# Editing a nanobody against the PH domain of bovine pleckstrin homology domain-containing family O member 1

Target PH domain: PPEKVGWVRKFCGKGIFREIWKNRYVVLKGDQLYISEKEVKDEKNIQEVFDLSDYEKCEELRKSKSRSKKNHSKFTLAHSKQPGNTAPNLIFLAVSPEEKESWINALNSAIT

Starting nanobody (VHH): EVQLVESGGGLVQAGGSLRLSCVASGITSGLNNAAWYRQPPGNERDWVATIYRGSLNYADSVKGRFTVSRDNAKNTLYLQMNSLEPEDTATYYCWDIGNKIWGQGTLVTVSS

Predicted structure:
Amino acid sequence: PPEKVGWVRKFCGKGIFREIWKNRYVVLKGDQLYISEKEVKDEKNIQEVFDLSDYEKCEELRKSKSRSKKNHSKFTLAHSKQPGNTAPNLIFLAVSPEEKESWINALNSAIT
Amino acid sequence: EVQLVESGGGLVQAGGSLRLSCVASGITSGLNNAAWYRQPPGNERDWVATIYRGSLNYADSVKGRFTVSRDNAKNTLYLQMNSLEPEDTATYYCWDIGNKIWGQGTLVTVSS
């Protein structure tokens, strides 16, 4: 059974005028993170798979001031700085600051 | 040693087509579970398409235009890209999910 599941918005790059954020269903199971556009009930909908061994920490956005409530729900899964590791940093918006804390705790617990 | 090598990138006019290849070497059976990613200039690496346990999934921005296929005998993953748009300009990477290996990338430039 997965340790944590839920919907987030995932940073998908910058457009000409705006950042691009897309809704994603995320499943944390063991040391694997599964991401999809639809709620995953089986393996058919899995879009991305990441191995947490490629990541060193999950943390909230550090900020000296916030201009948006989005920053209170933003968290980053940061890749490890080992040579040869090209895994991308993953940036998410949780549905609430409370859910952000829950994701950060779950992901950091799984990284060990 | 396991390596992934992408090829087939180049300069193409909008509306054109390209076929990318990703060849796995140093293993008997690679790219069974695999994905294509792309990194536009100045942006983060973004998901394009996945083959996972026999199912194919595509990012909305490429559905209907891009097709993934795999040739087991050649240990090769393909990305057929049709109806190319300037927004498809990026370095394209393949990712072997099971072996946790990224390729080196192949540059695709789509001119207007």

All structures and binding outcomes here are computed predictions; none comes from an experiment. Numbering runs sequentially along each chain, not by an antibody scheme, and residues belong to the nanobody unless marked as the target's.

The site centers on a target loop, Glu43 to Gln47, and the following strand, which carries target Glu48, Val49 and Asp51. The nanobody's CDR2 lies along the loop, CDR3 meets the strand, and framework residues Tyr37 and Trp47 rest against target Glu48.

## Design 1: p.Ser55Thr and p.Lys100Tyr

Per the model, binding after p.Ser55Thr and p.Lys100Tyr drops far below that of the starting design. Originally, Ser55 in CDR2 touches target Lys44, and Lys100 in CDR3 forms a salt bridge with target Asp51. The variant cannot be placed reliably. Losing the charge pair is a plausible cause, but the two edits cannot be judged separately.

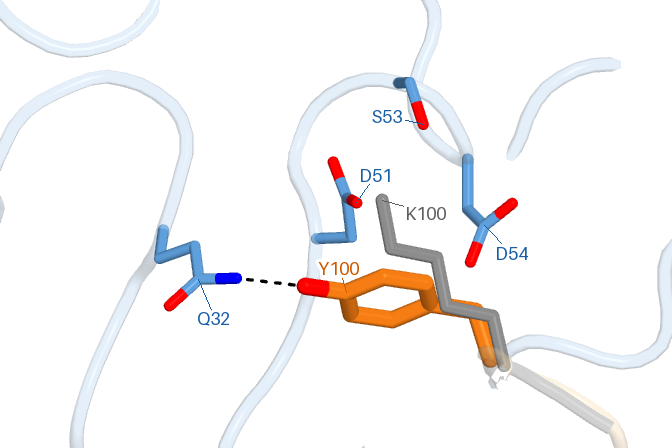
The p.Lys100Tyr edit, with the old side chain gray, the new one orange, and target Gln32, Asp51, Ser53 and Asp54 blue. Only one of the repeated predictions is pictured each time, with dashes for its possible hydrogen bonds; the discussion ignores those that don't recur across predictions.

## Design 2: p.Tyr52Lys and p.Tyr58Phe

For p.Tyr52Lys with p.Tyr58Phe, predicted affinity is sharply down. Both sit in CDR2, where Tyr52 lies against target Glu43, Ile46 and Val49, while Tyr58 makes no lasting contact. No dependable complex emerges. Lysine could complement the glutamate, but probably covers the two hydrophobic side chains less well than a ring.

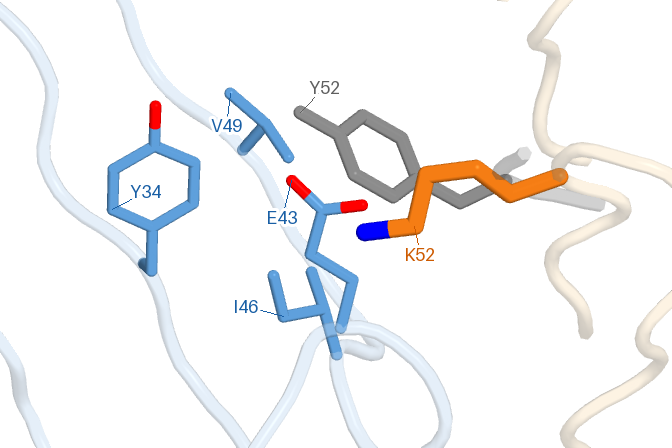
The p.Tyr52Lys edit, overlaid on the earlier pose, with target Tyr34, Glu43, Ile46 and Val49.

## Design 3: p.Ser55Asp

The modeled complex suggests that p.Ser55Asp tightens binding. Aspartate keeps serine's contact with target Lys44 and adds a hydrogen bond to the backbone of target Asn45. Its negative charge may also suit the neighboring lysine.

The nanobody shifts as well: Tyr52 reaches target Tyr34, Lys100 gains a salt bridge to target Asp54, and Asn57 loses its bond to the backbone of target Lys44. The benefit may therefore be spread across the interface. This becomes the best design so far, and Asp55 is carried forward.

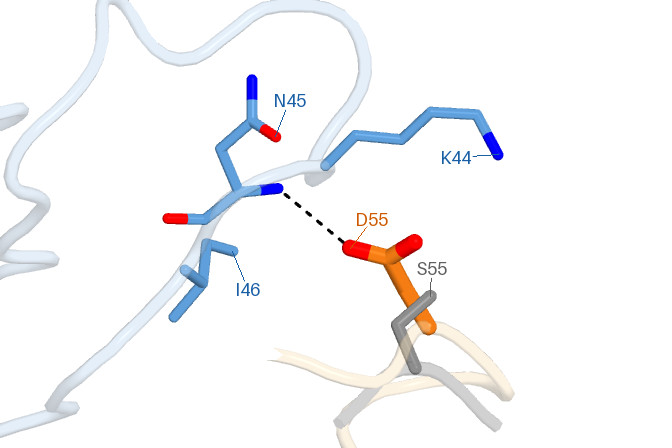
The p.Ser55Asp edit beside target Lys44, Asn45 and Ile46.

## Design 4: p.Asn33Phe and p.Ile97Tyr

It would seem that p.Asn33Phe and p.Ile97Tyr leave predicted affinity much higher. In CDR1, Asn33 has no stable partner, whereas Phe33 reaches target Ile46 and Val49. In CDR3, Tyr97 keeps isoleucine's contact with target Val49 and adds a hydrogen bond to that residue's backbone. Covering hydrophobic surface while satisfying a backbone polar group probably helps, though neither edit can take sole credit.

Elsewhere, framework Asn43 and Glu44 engage target Lys14 and Cys12, and Asn57 recovers its lost bond. Asp55 gives up its bond to target Asn45, and Tyr52 leaves target Tyr34 and Val49. Both edits join the best design so far.

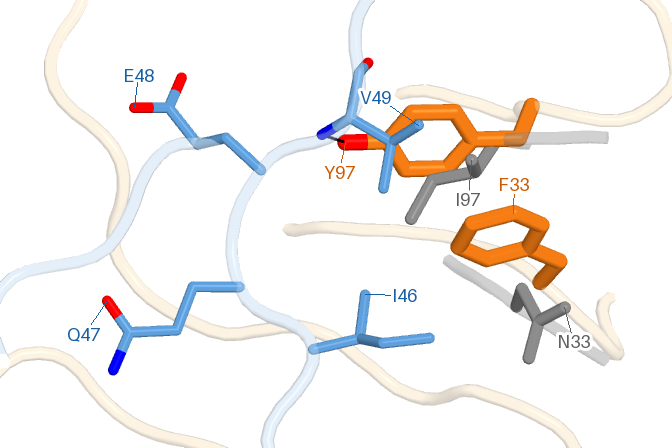
The p.Asn33Phe and p.Ile97Tyr edits with target Ile46 through Val49.

## Design 5: p.Tyr52Phe

The computed verdict on p.Tyr52Phe is strongly detrimental. Tyrosine touches target Ile46, and phenylalanine touches both that residue and target Glu43. Only a hydroxyl is removed, and the contacts do not explain the cost. Tyr52 stays.

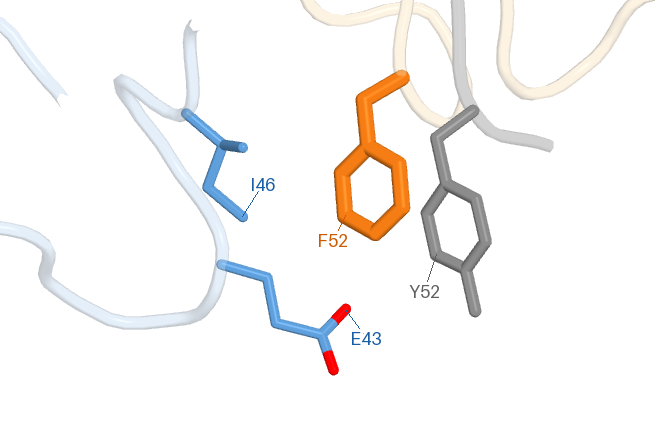
The p.Tyr52Phe edit beside target Glu43 and Ile46.

## Design 6: p.Leu31Phe

With p.Leu31Phe, modeled binding moves downward from the best design so far. Neither side chain at this CDR1 position holds a contact with the target. Asn57 loses its packing against target Ile46, so the effect may be indirect. The edit is dropped.

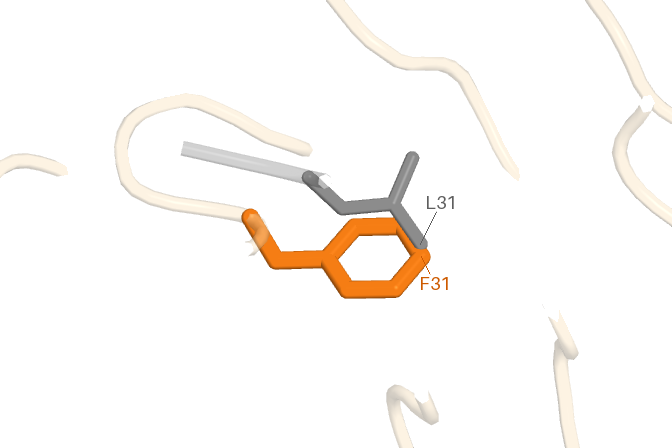
The p.Leu31Phe edit, with no target residue near enough to draw.

## Design 7: p.Thr50Asn

For p.Thr50Asn, predicted affinity is down. Thr50 in CDR2 fits against target Gln47 and hydrogen-bonds to its backbone. Asparagine bonds to the backbone of both target Ile46 and Gln47 but loses the close fit. Tyr52 and Tyr97 gain contacts, while Phe33 leaves target Val49 and Asn43 and Asn57 lose bonds to the target backbone. An extra local hydrogen bond apparently does not repay the disturbance, and Thr50 stays.

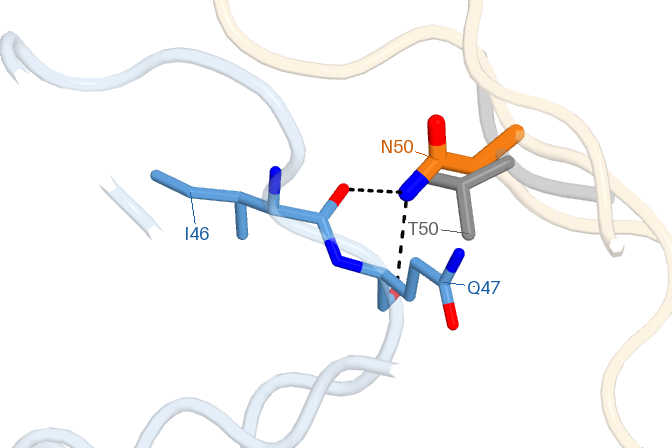
The p.Thr50Asn edit beside target Ile46 and Gln47.

## Design 8: p.Thr50His and p.Asn57Gly

The model suggests that p.Thr50His with p.Asn57Gly greatly loosens binding. In the best design so far, Thr50 and Asn57 together hold the target backbone at Lys44, Ile46 and Gln47. The variant's placement is uncertain. Histidine may crowd the loop, and glycine has no side chain to take over asparagine's bonds.

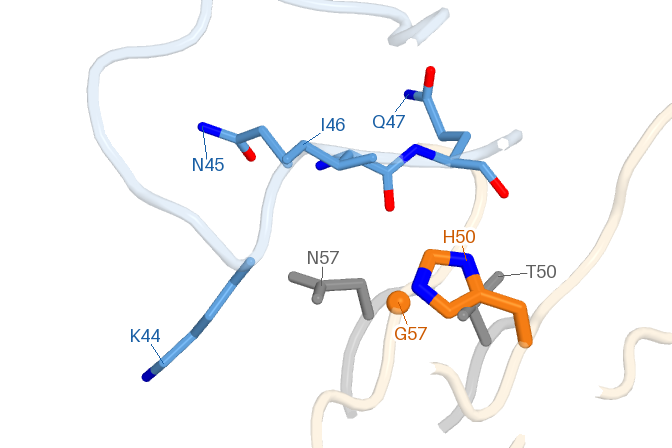
The p.Thr50His and p.Asn57Gly edits with target Lys44 through Gln47.

## Design 9: p.Tyr52Gly and p.Tyr97Trp

Together, p.Tyr52Gly and p.Tyr97Trp appear to leave expected affinity far lower. The tyrosines they replace lie against target Ile46 and Val49, respectively, and no trustworthy arrangement is found without them. Glycine removes a packing surface, while tryptophan may be unable to reproduce Tyr97's bond to the strand. Either could be responsible.

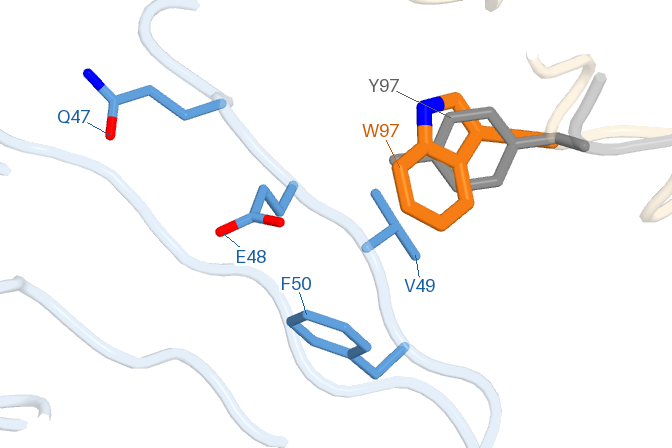
The p.Tyr97Trp edit with target Gln47 through Phe50.

## Design 10: p.Thr50Phe and p.Asn57Tyr

The prediction for p.Thr50Phe with p.Asn57Tyr is severely detrimental. Two compact polar residues that bond to the target loop's backbone become bulky aromatics, and the model settles on no clear complex. The loop probably lies too close to accommodate one or both rings.

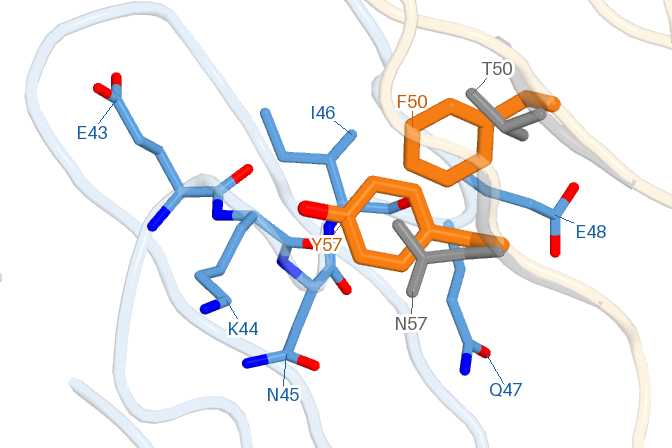
The p.Thr50Phe and p.Asn57Tyr edits, overlaid on the earlier pose, with target Glu43 through Glu48.

## Design 11: p.Tyr58Met and p.Ala59Asn

Per the model, binding declines after p.Tyr58Met and p.Ala59Asn. Both original CDR2 residues graze target Glu37, and Tyr58 also brushes target Gln47. Neither replacement keeps a regular contact. Asp55 regains its bond to target Asn45, but Asn43, Glu44 and Asn57 lose interactions with target Lys14, Cys12 and Lys44, which may explain the decline. Neither edit is kept.

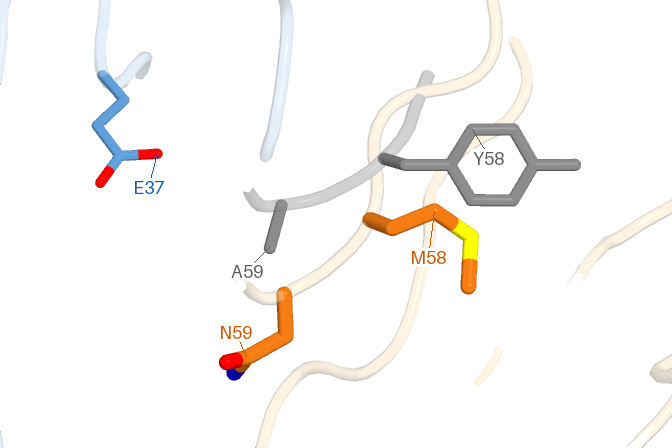
The p.Tyr58Met and p.Ala59Asn edits near target Glu37.

## Design 12: p.Tyr58Leu and p.Gly98Asn

For p.Tyr58Leu with p.Gly98Asn, predicted affinity is up. Leu58 retains only tyrosine's glancing contact with target Glu37, and position 98 in CDR3 has no consistent partner before or after. Framework Asn43 newly rests against target Gly13.

These contacts explain little. Replacing glycine can restrict a loop's motion, but that is conjecture here, and neither edit is tested alone. Both are carried forward in the new best design so far.

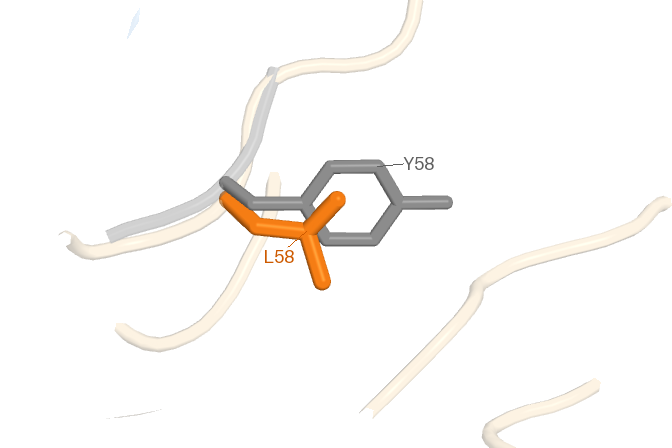
The p.Tyr58Leu edit, with no target residue near enough to draw.

## Design 13: p.Tyr52Arg and p.Lys100Tyr

Modeling suggests that p.Tyr52Arg with p.Lys100Tyr weakens binding considerably. Beforehand, Tyr52 covers target Glu43 and Ile46, and Lys100 pairs with target Asp51 and Asp54. The variant has no well-defined position on the target. Its net charge is unchanged, a reminder that the location of a charge can matter more than the total.

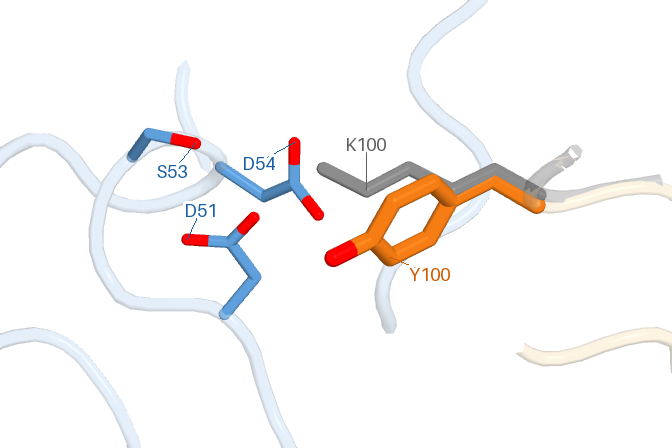
The p.Lys100Tyr edit, overlaid on the earlier pose, with target Asp51, Ser53 and Asp54.

## Design 14: p.Thr50Ala and p.Lys100Ser

It would seem that p.Thr50Ala and p.Lys100Ser leave computed affinity much lower. With no reliable complex to inspect, the likely reasons come from chemistry. Alanine lacks the hydroxyl that bonds to target Gln47, and serine is short and uncharged, so it cannot form salt bridges with the target aspartates.

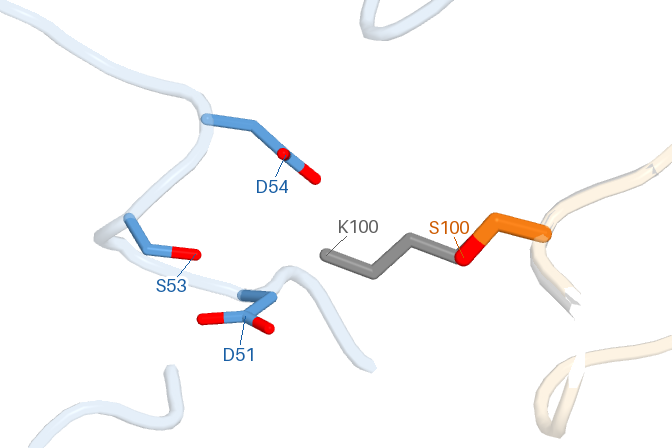
The p.Lys100Ser edit, overlaid on the earlier pose, with target Asp51, Ser53 and Asp54.

## Design 15: p.Tyr52Arg

On its own, p.Tyr52Arg is predicted to be highly detrimental. The ring against target Glu43 and Ile46 is gone, and the nanobody's placement becomes uncertain even with Lys100 intact. A nearby target glutamate is apparently not enough to make a positive side chain welcome.

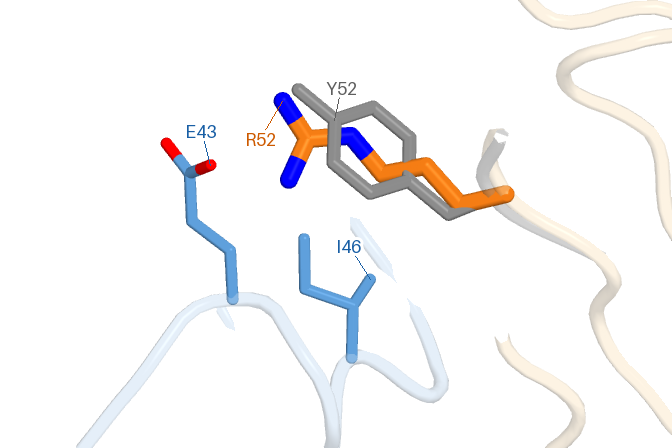
The p.Tyr52Arg edit, overlaid on the earlier pose, with target Glu43 and Ile46.

## Design 16: p.Tyr52Phe

When p.Tyr52Phe is made with Leu58 and Asn98 present, modeled binding falls steeply. Phenylalanine keeps target Ile46 but loses target Glu43. Asn43 also parts from target Gly13 and Lys14, and Asp55 from target Lys44. Because phenylalanine does touch target Glu43 in design 5, that contact cannot explain both results. The hydroxyl seems to matter, although its role is unresolved.

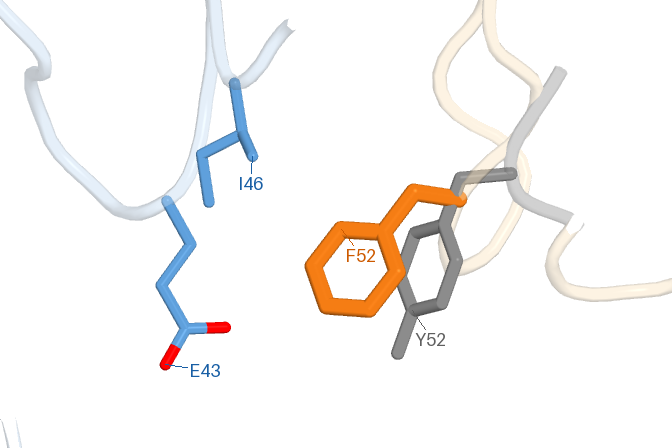
The p.Tyr52Phe edit with target Glu43 and Ile46.

## Design 17: p.Tyr97Phe

For p.Tyr97Phe, expected affinity is down. The ring still lies against target Val49, but the hydrogen bond to its backbone disappears. Phe33 gains contact with target Ile46 and Asp46 pairs with target Lys22, while Trp47 and Asn57 lose interactions with the target loop. This single edit suggests that the Tyr97 hydroxyl adds something that packing alone does not.

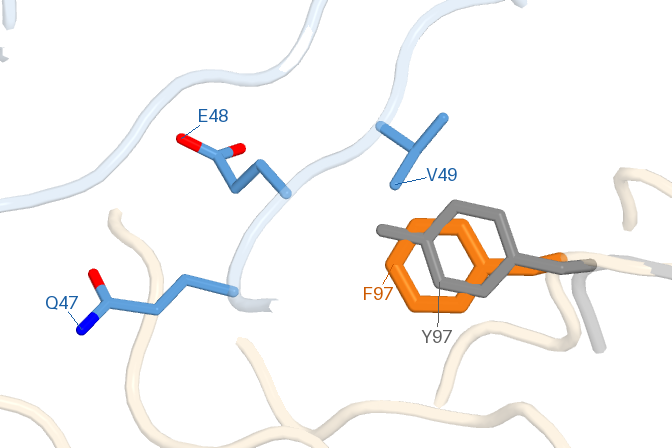
The p.Tyr97Phe edit with target Gln47, Glu48 and Val49.

## Design 18: p.Thr50Ser and p.Asp55Tyr

The modeled complex suggests that p.Thr50Ser with p.Asp55Tyr loosens binding greatly. Serine keeps the bond to target Gln47 but, lacking threonine's methyl group, loses the packing. Tyr55 touches target Glu43 as well as Lys44, though it carries no negative charge.

Asp46 gains salt bridges to target Lys22 and Arg24, while Tyr97 loses its bond to target Val49 and Asn57 its packing against target Ile46. The new contacts apparently fail to replace the old ones.

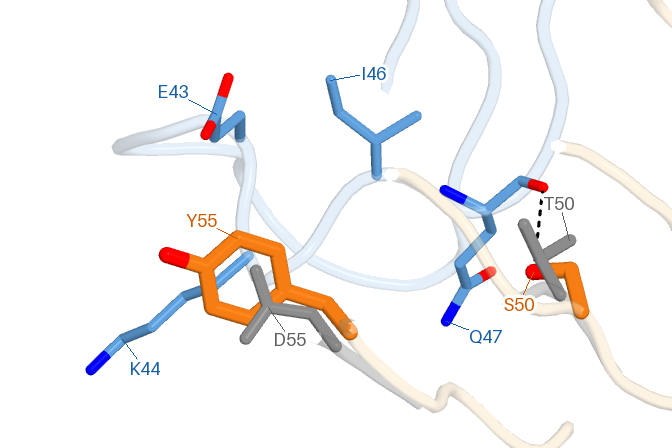
The p.Thr50Ser and p.Asp55Tyr edits with target Glu43, Lys44, Ile46 and Gln47.

## Design 19: p.Asn57Asp and p.Lys100Thr

The computed verdict on p.Asn57Asp with p.Lys100Thr is strongly detrimental. No credible binding arrangement remains. Unlike asparagine, charged aspartate cannot donate side-chain hydrogen bonds to the backbone of target Lys44 and Ile46, and threonine gives up the salt bridges to target Asp51 and Asp54. Both losses may contribute.

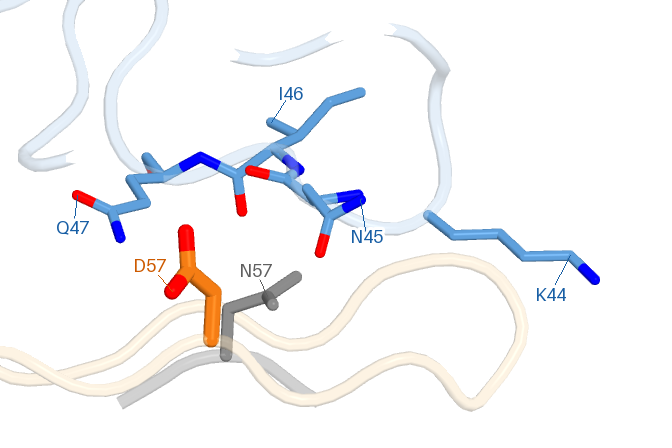
The p.Asn57Asp edit, overlaid on the earlier pose, with target Lys44 through Gln47.

## The resulting nanobody

Design 12 is the best overall, carrying p.Asn33Phe, p.Ser55Asp, p.Tyr58Leu, p.Ile97Tyr and p.Gly98Asn. It is predicted to bind far better than the starting design, and its interface is modeled with confidence.

Final sequence: EVQLVESGGGLVQAGGSLRLSCVASGITSGLNFAAWYRQPPGNERDWVATIYRGDLNLADSVKGRFTVSRDNAKNTLYLQMNSLEPEDTATYYCWDYNNKIWGQGTLVTVSS

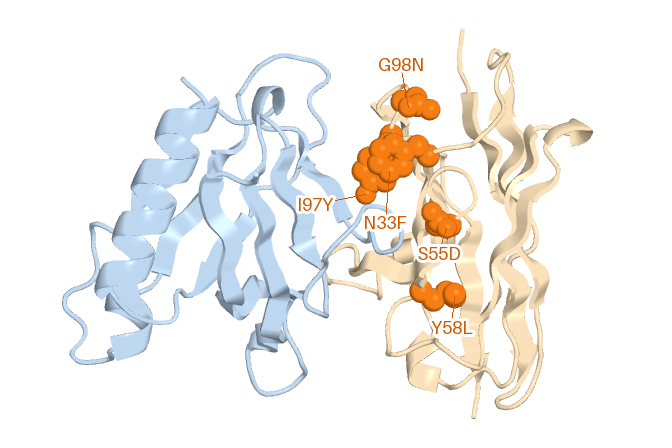
The whole final complex, with the target pale blue, the nanobody pale orange, and side chains that differ from the start as orange spheres.

## What this target wants from a binder

Along the target loop, the predictions favor compact polar side chains: Thr50 and Asn57 to bond with the backbone, and Asp55 beside target Lys44. Threonine seems to suit position 50 because it both bonds and packs. Around target Ile46 and Val49, they favor aromatic rings at 33, 52 and 97, with tyrosine preferred over phenylalanine at the latter two.

Lys100 complements target Asp51 and Asp54, although the evidence for it, as for Phe33 and Asn57, comes only from paired edits. Leu58 and Asn98 are favored together for unclear reasons. The unedited Tyr37, Trp47 and Trp102 provide framework contacts, and Arg53 pairs with target Glu43.

The predictions argue against replacing Tyr52, even with a positive residue, against enlarging or trimming Thr50 and Asn57, and against removing the charge at 100. They also discourage judging an edit by its new contacts alone, since these can come at the expense of existing packing and bonds to the target backbone.